# Designing a minibinder against Bacteroides RNA 2',3'-cyclic phosphodiesterase

Target sequence: MQRTFIAVKVKPENEMMECILELRNVLKAEKIKWVDPQNLHITLRFLGDTNPQQADQTKKLLEEVAGSSKPPEVVFKGLGIFRNIRDPRVLWIGMDPGRILPKLKTGVDRGLAKIGFLPEAREFRPHLTLARLKNIRDTELLQEQLMKYRDTVYQIVQINELTYYESILRPEGPSYLPLTKVSFNNF

Starting binder: RELTESEFEQLENEAEDIFLITADKASKGLNIDYKLLSGSRVPGSDRLYEFTFYNINAKKVYSYTIAA

The structures and binding effects described here are computed predictions, not laboratory measurements.

## The helix, loops and first strand

Problem: What happens with I18S in the binder's helix and D24E in the following loop?

Solution: Predicted binding is weaker. I18 rests against target F46, which serine hardly reaches, while either acid at 24 only grazes target R122. Lost hydrophobic packing is a plausible cause, though the mutations are not tested separately.

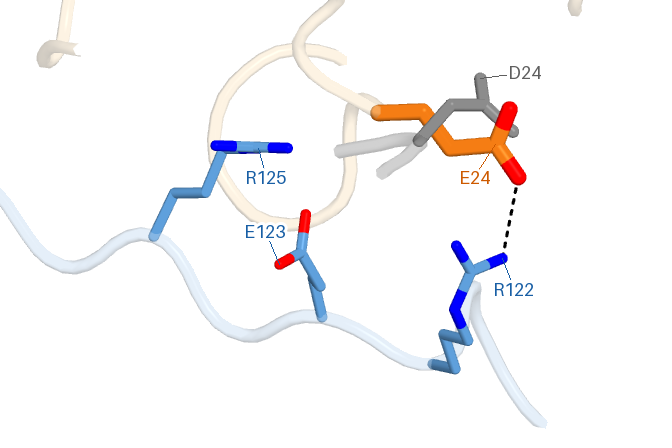
D24E near target R122, E123 and R125, with the old side chain gray, the new one orange and target residues blue. Here and below, any dashes link polar atoms that lie close in one sampled model; a bond that most other predictions lack is treated as absent in the text.

Problem: How does Y34F in the first strand fare alongside A68G at the binder's tail?

Solution: The variant ranks worse. F34 keeps tyrosine's contact with target R83 and adds others with F82 and N84, while position 68 stays peripheral. However, binder A23 and Y64 lose hydrogen bonds to target E123 and R122, which may outweigh those gains.

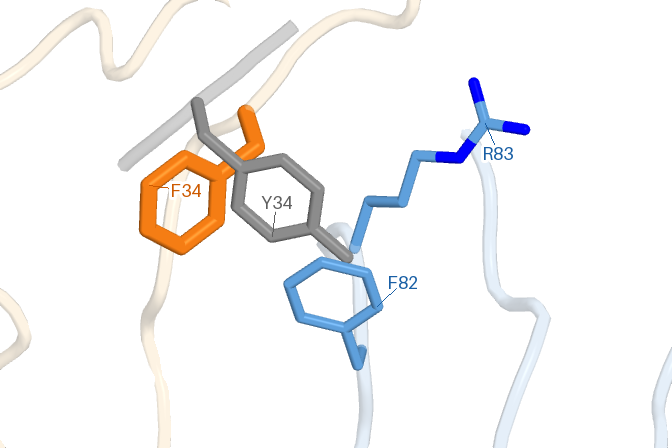
Y34F beside target F82 and R83.

Problem: What about Y34Q alone?

Solution: Predicted binding is far weaker. Tyrosine lies against target R83, and with glutamine the model finds no reliable placement for the binder. Aromatic rings pair well with arginine's flat guanidinium group, so the ring may matter here.

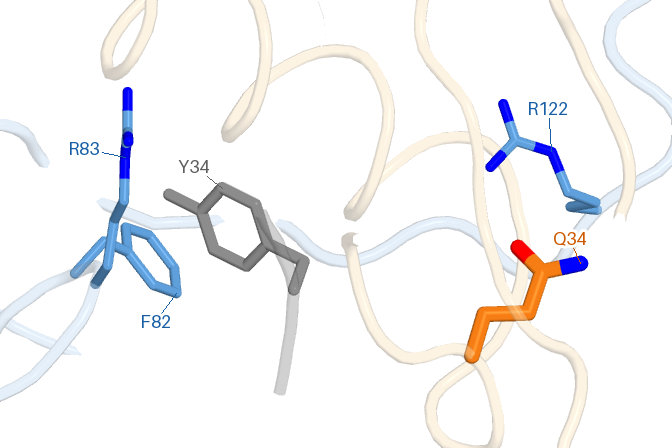
Y34Q, overlaid on the working design's pose, near target F82, R83 and R122.

## Along the helix and around its end

Problem: What do the helix mutations L11N and F19M do?

Solution: This pair ranks far worse, with no dependable complex to inspect. Originally, L11 meets target L169 and F19 only brushes target R122. Polar asparagine is probably a poor partner for leucine, but F19M could also contribute.

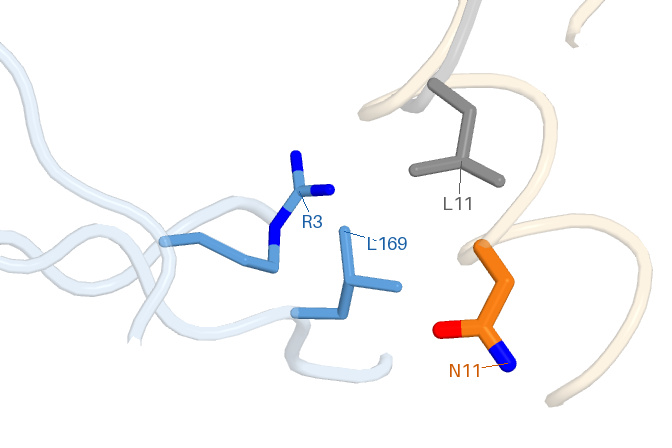
L11N, overlaid on the working design's pose, near target R3 and L169.

Problem: How does the helix respond to E14A and E16T?

Solution: The variant is predicted to bind much more weakly, and its position is uncertain. E14 forms a salt bridge with target R3 and touches F46, while E16 pairs with target R83. Removing both acids likely costs charge complementarity.

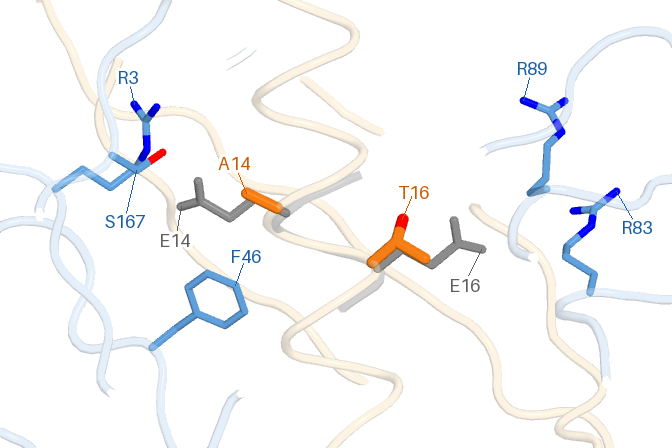
E14A and E16T with target R3, F46, R83 and R89.

Problem: What follows from E9G in the helix and A23F in the loop?

Solution: Predicted binding is much weaker, and the binder shifts. Glycine gives up E9's salt bridges to target K33 and K134. A23 makes a backbone hydrogen bond with target E123 and sits against R125, whereas F23 merely skims R83. Either lost charge or added bulk could be responsible.

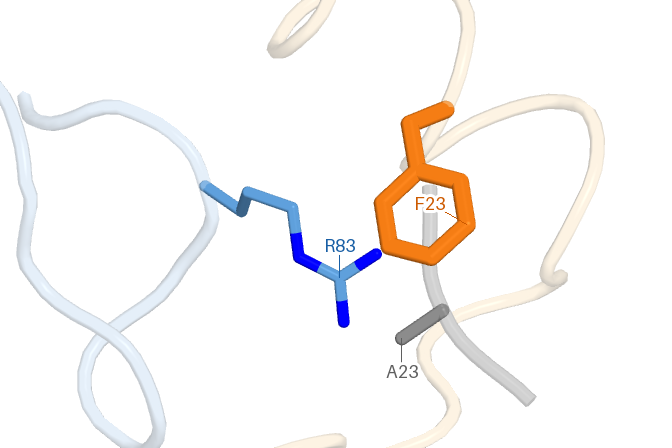
A23F near target R83, with the old binder overlaid on the new pose.

Problem: What is the effect of I21K at the helix's end?

Solution: It ranks worse. I21 nestles against target T43, F46 and F124. Lysine keeps the backbone bond to target R125 and gains a salt bridge with E120, but loses F46 and approaches the like-charged K105. Binder E12 and E16 also lose their bridges to target R83. The patch seems to prefer a hydrophobic residue.

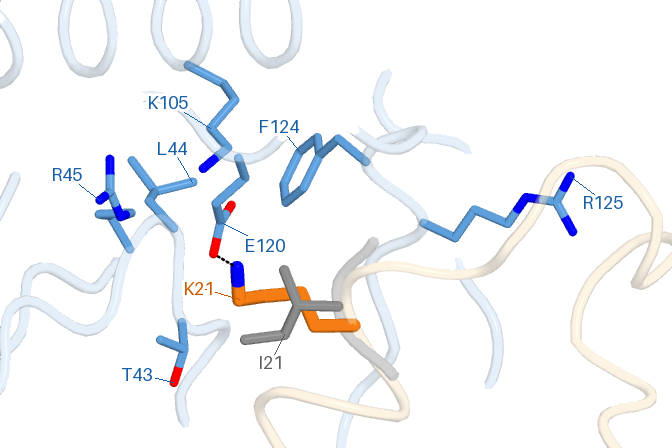
I21K among target T43, K105, E120, F124 and R125.

Problem: What does A23V do in the loop?

Solution: Predicted binding is essentially unchanged, and the working design keeps alanine. Valine preserves the contacts with target E123 and R125 and adds packing against E123, while binder E12 loses its bridge to target R83. There appears to be room for modest growth.

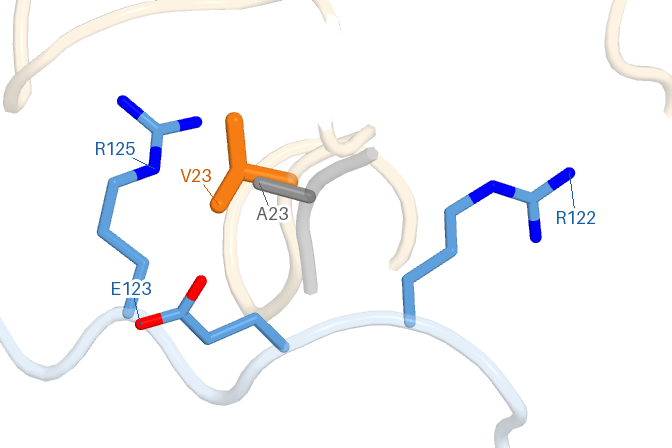
A23V beside target R122, E123 and R125.

Problem: And A23P, combined with E16D in the helix?

Solution: The variant ranks far worse and has no trustworthy pose. Proline lacks the amide hydrogen that may serve A23's backbone bond to target E123. Aspartate keeps E16's charge but could be too short to reach target R83.

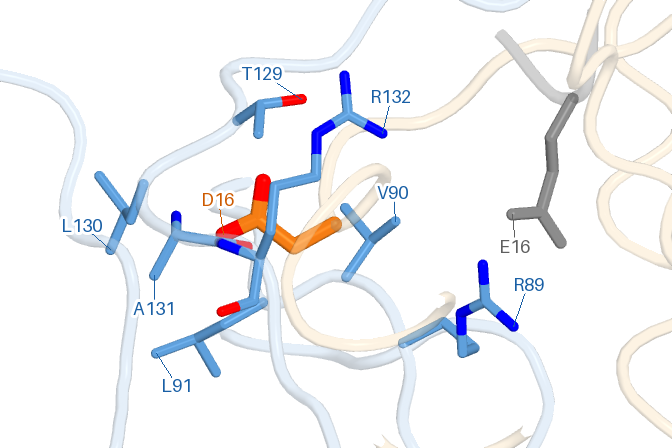
E16D, overlaid on the working design's pose, near target R89, L130 and R132.

## The early helix

Problem: How do L11I and E14Y fare together?

Solution: Predicted binding is far weaker, with the binder's placement unresolved. Tyrosine cannot replace E14's salt bridge to target R3. Isoleucine remains hydrophobic, but its branching may fit target L169 less well than leucine's.

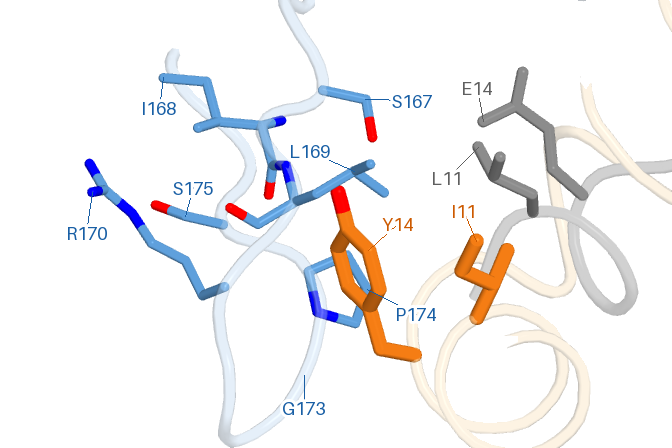
L11I and E14Y, overlaid on the working design's pose, near target S167, L169 and P174.

Problem: What about S6M with L11T?

Solution: The pair ranks much worse and gives no convincing complex. Methionine lacks the hydroxyl that S6 can offer the backbone of target P171, and threonine presents less hydrophobic surface to target L169. Every replacement of L11 so far has had a companion mutation, so its own importance remains an inference.

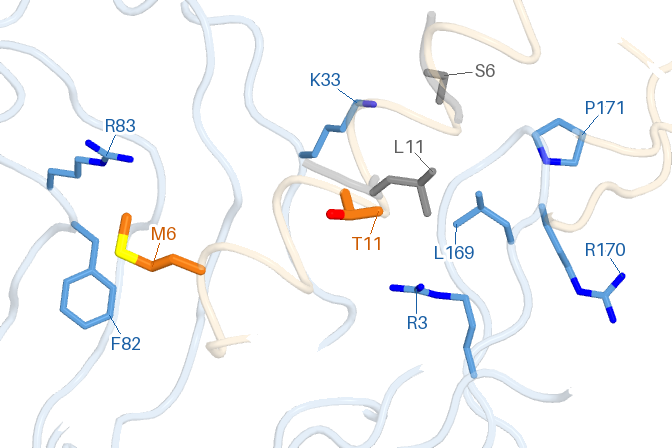
S6M and L11T with target R3, L169, R170 and P171.

## The long loop and third strand

Problem: What does I32T do in the loop?

Solution: The variant is predicted to bind far more weakly, without a reliable pose. I32 makes only glancing contact with target R83 and R125, so the contacts do not explain this. It may help hold the loop's shape.

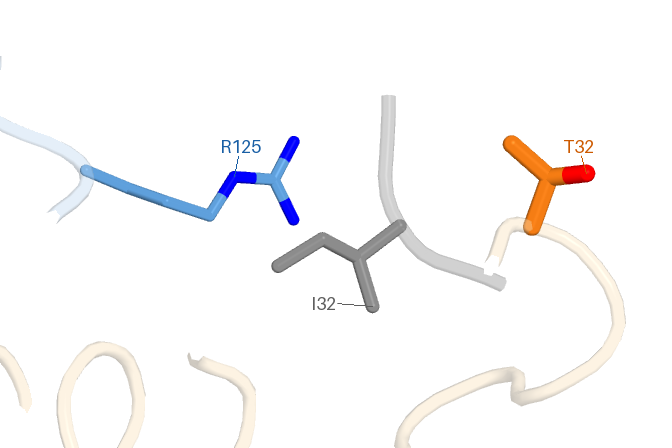
I32T, overlaid on the working design's pose, near target R125.

Problem: How does G29A in the loop combine with Y62L in the third strand?

Solution: It ranks far worse, and the model cannot place it with confidence. G29's backbone hydrogen-bonds to target R125, perhaps in a conformation that alanine disfavors. Y62L also removes a ring that lies against target R122.

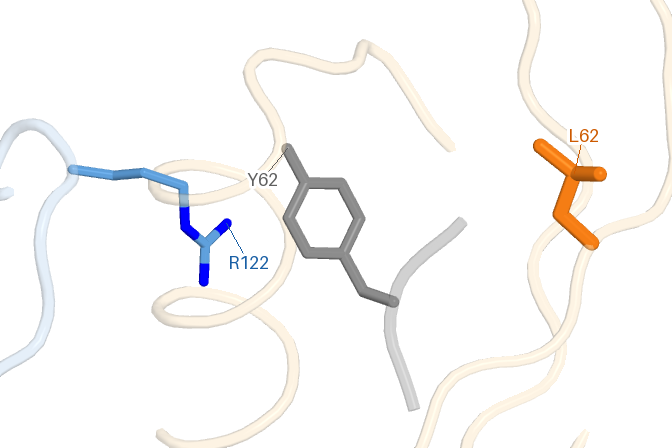
Y62L, overlaid on the working design's pose, near target R122.

## The middle of the helix and the strands

Problem: What comes of the helix mutation N13S?

Solution: The ranking is about level, and the mutation is not kept. Serine touches target R132 as asparagine does, and binder D24 and S27 gain backbone hydrogen bonds to target R125. Either neutral polar residue seems acceptable.

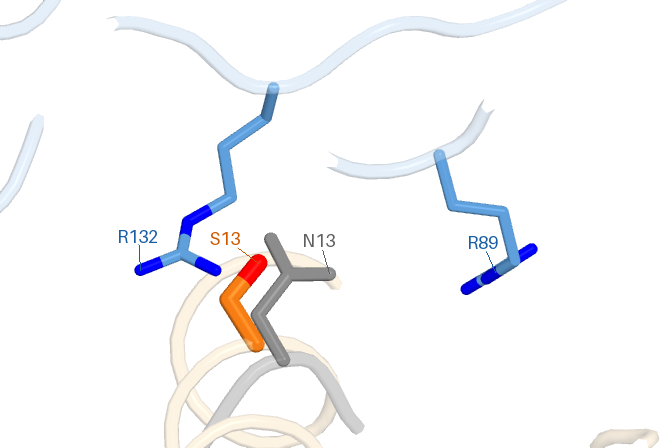
N13S near target R89 and R132.

Problem: What about N13D with L20N, also in the helix?

Solution: Predicted binding is stronger, and this variant becomes the working design. The contacts say little about why: position 13 still touches target R132, and position 20 still touches target F82. An acid beside arginine is plausibly favorable, but neither mutation can be credited alone.

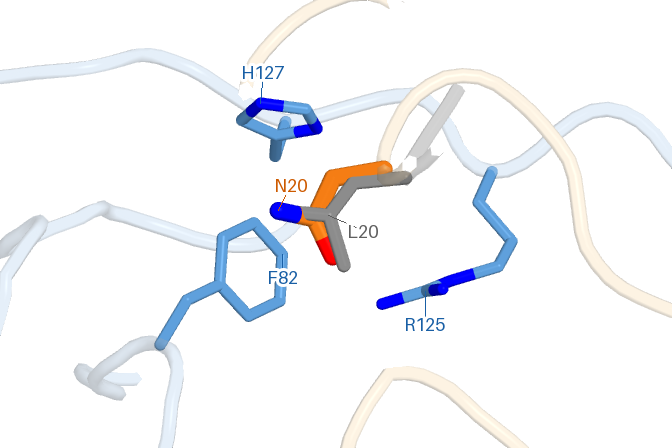
L20N near target F82, R125 and H127.

Problem: On this background, what does Y34L do in the first strand?

Solution: It ranks far worse. Y34 now lies against both F82 and R83 of the target, and leucine retains only R83. A new salt bridge from binder D13 to target K134 does not compensate. As with glutamine, losing the ring appears costly.

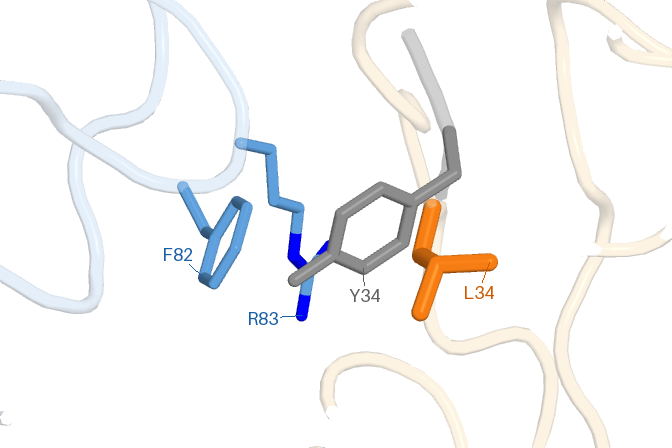
Y34L beside target F82 and R83.

Problem: What is the effect of D17W in the helix?

Solution: Predicted binding is much weaker. Tryptophan trades D17's salt bridge with target R132 for packing against T43 and F46. Despite added hydrogen bonds elsewhere, including binder E14 to target S167, the site seems to favor a compact acid.

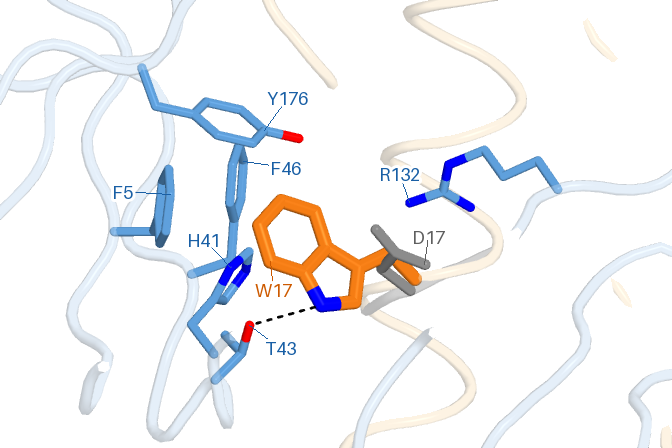
D17W among target H41, T43, F46 and R132.

Problem: What does N55D do in the second strand?

Solution: The variant is predicted to bind more tightly and becomes the working design. N55 has no consistent target contact, and aspartate just reaches target R122. Binder F19 and T22 gain backbone hydrogen bonds to that arginine, while binder L30 loses contact with target W92 and R125. The added charge may help position R122.

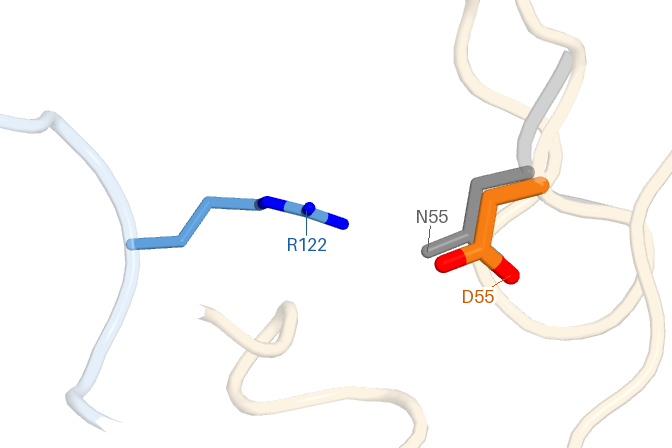
N55D near target R122.

## The whole interface

The best design carries N13D, L20N and N55D. It ranks far better than the start, and its predicted interface is confident.

Final binder: RELTESEFEQLEDEAEDIFNITADKASKGLNIDYKLLSGSRVPGSDRLYEFTFYDINAKKVYSYTIAA

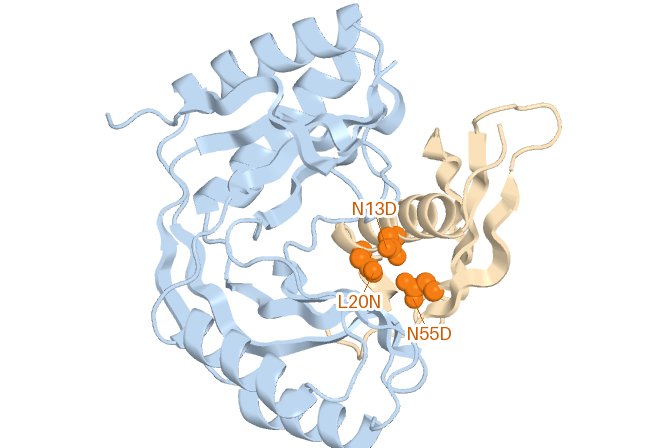
The final complex, with the target pale blue, the binder pale orange and side chains that differ from the start as orange spheres.

The predictions favor an acidic binder for this arginine-rich surface. In the final model, binder D13 and D17 pair with target R132, E14 with R3, E16 with R83 and E9 with K134. An acid also suits binder position 55, near target R122.

Between these charges, the models favor hydrophobic side chains: binder L11 on target L169, I18 and I21 on F46, and I32, now against F82 and W92. Tyrosine looks best at binder position 34, beside target F82 and R83. Binder N20 ends up hydrogen-bonded to target R125, and alanine or valine at 23 preserves the backbone bond to target E123.

The predictions argue against tryptophan at binder position 17, lysine at 21, threonine at 32 and losing the ring at 34. Paired mutations also suggest, less firmly, keeping the helix acids, S6, L11, G29 and Y62, and avoiding proline or bulky rings at 23.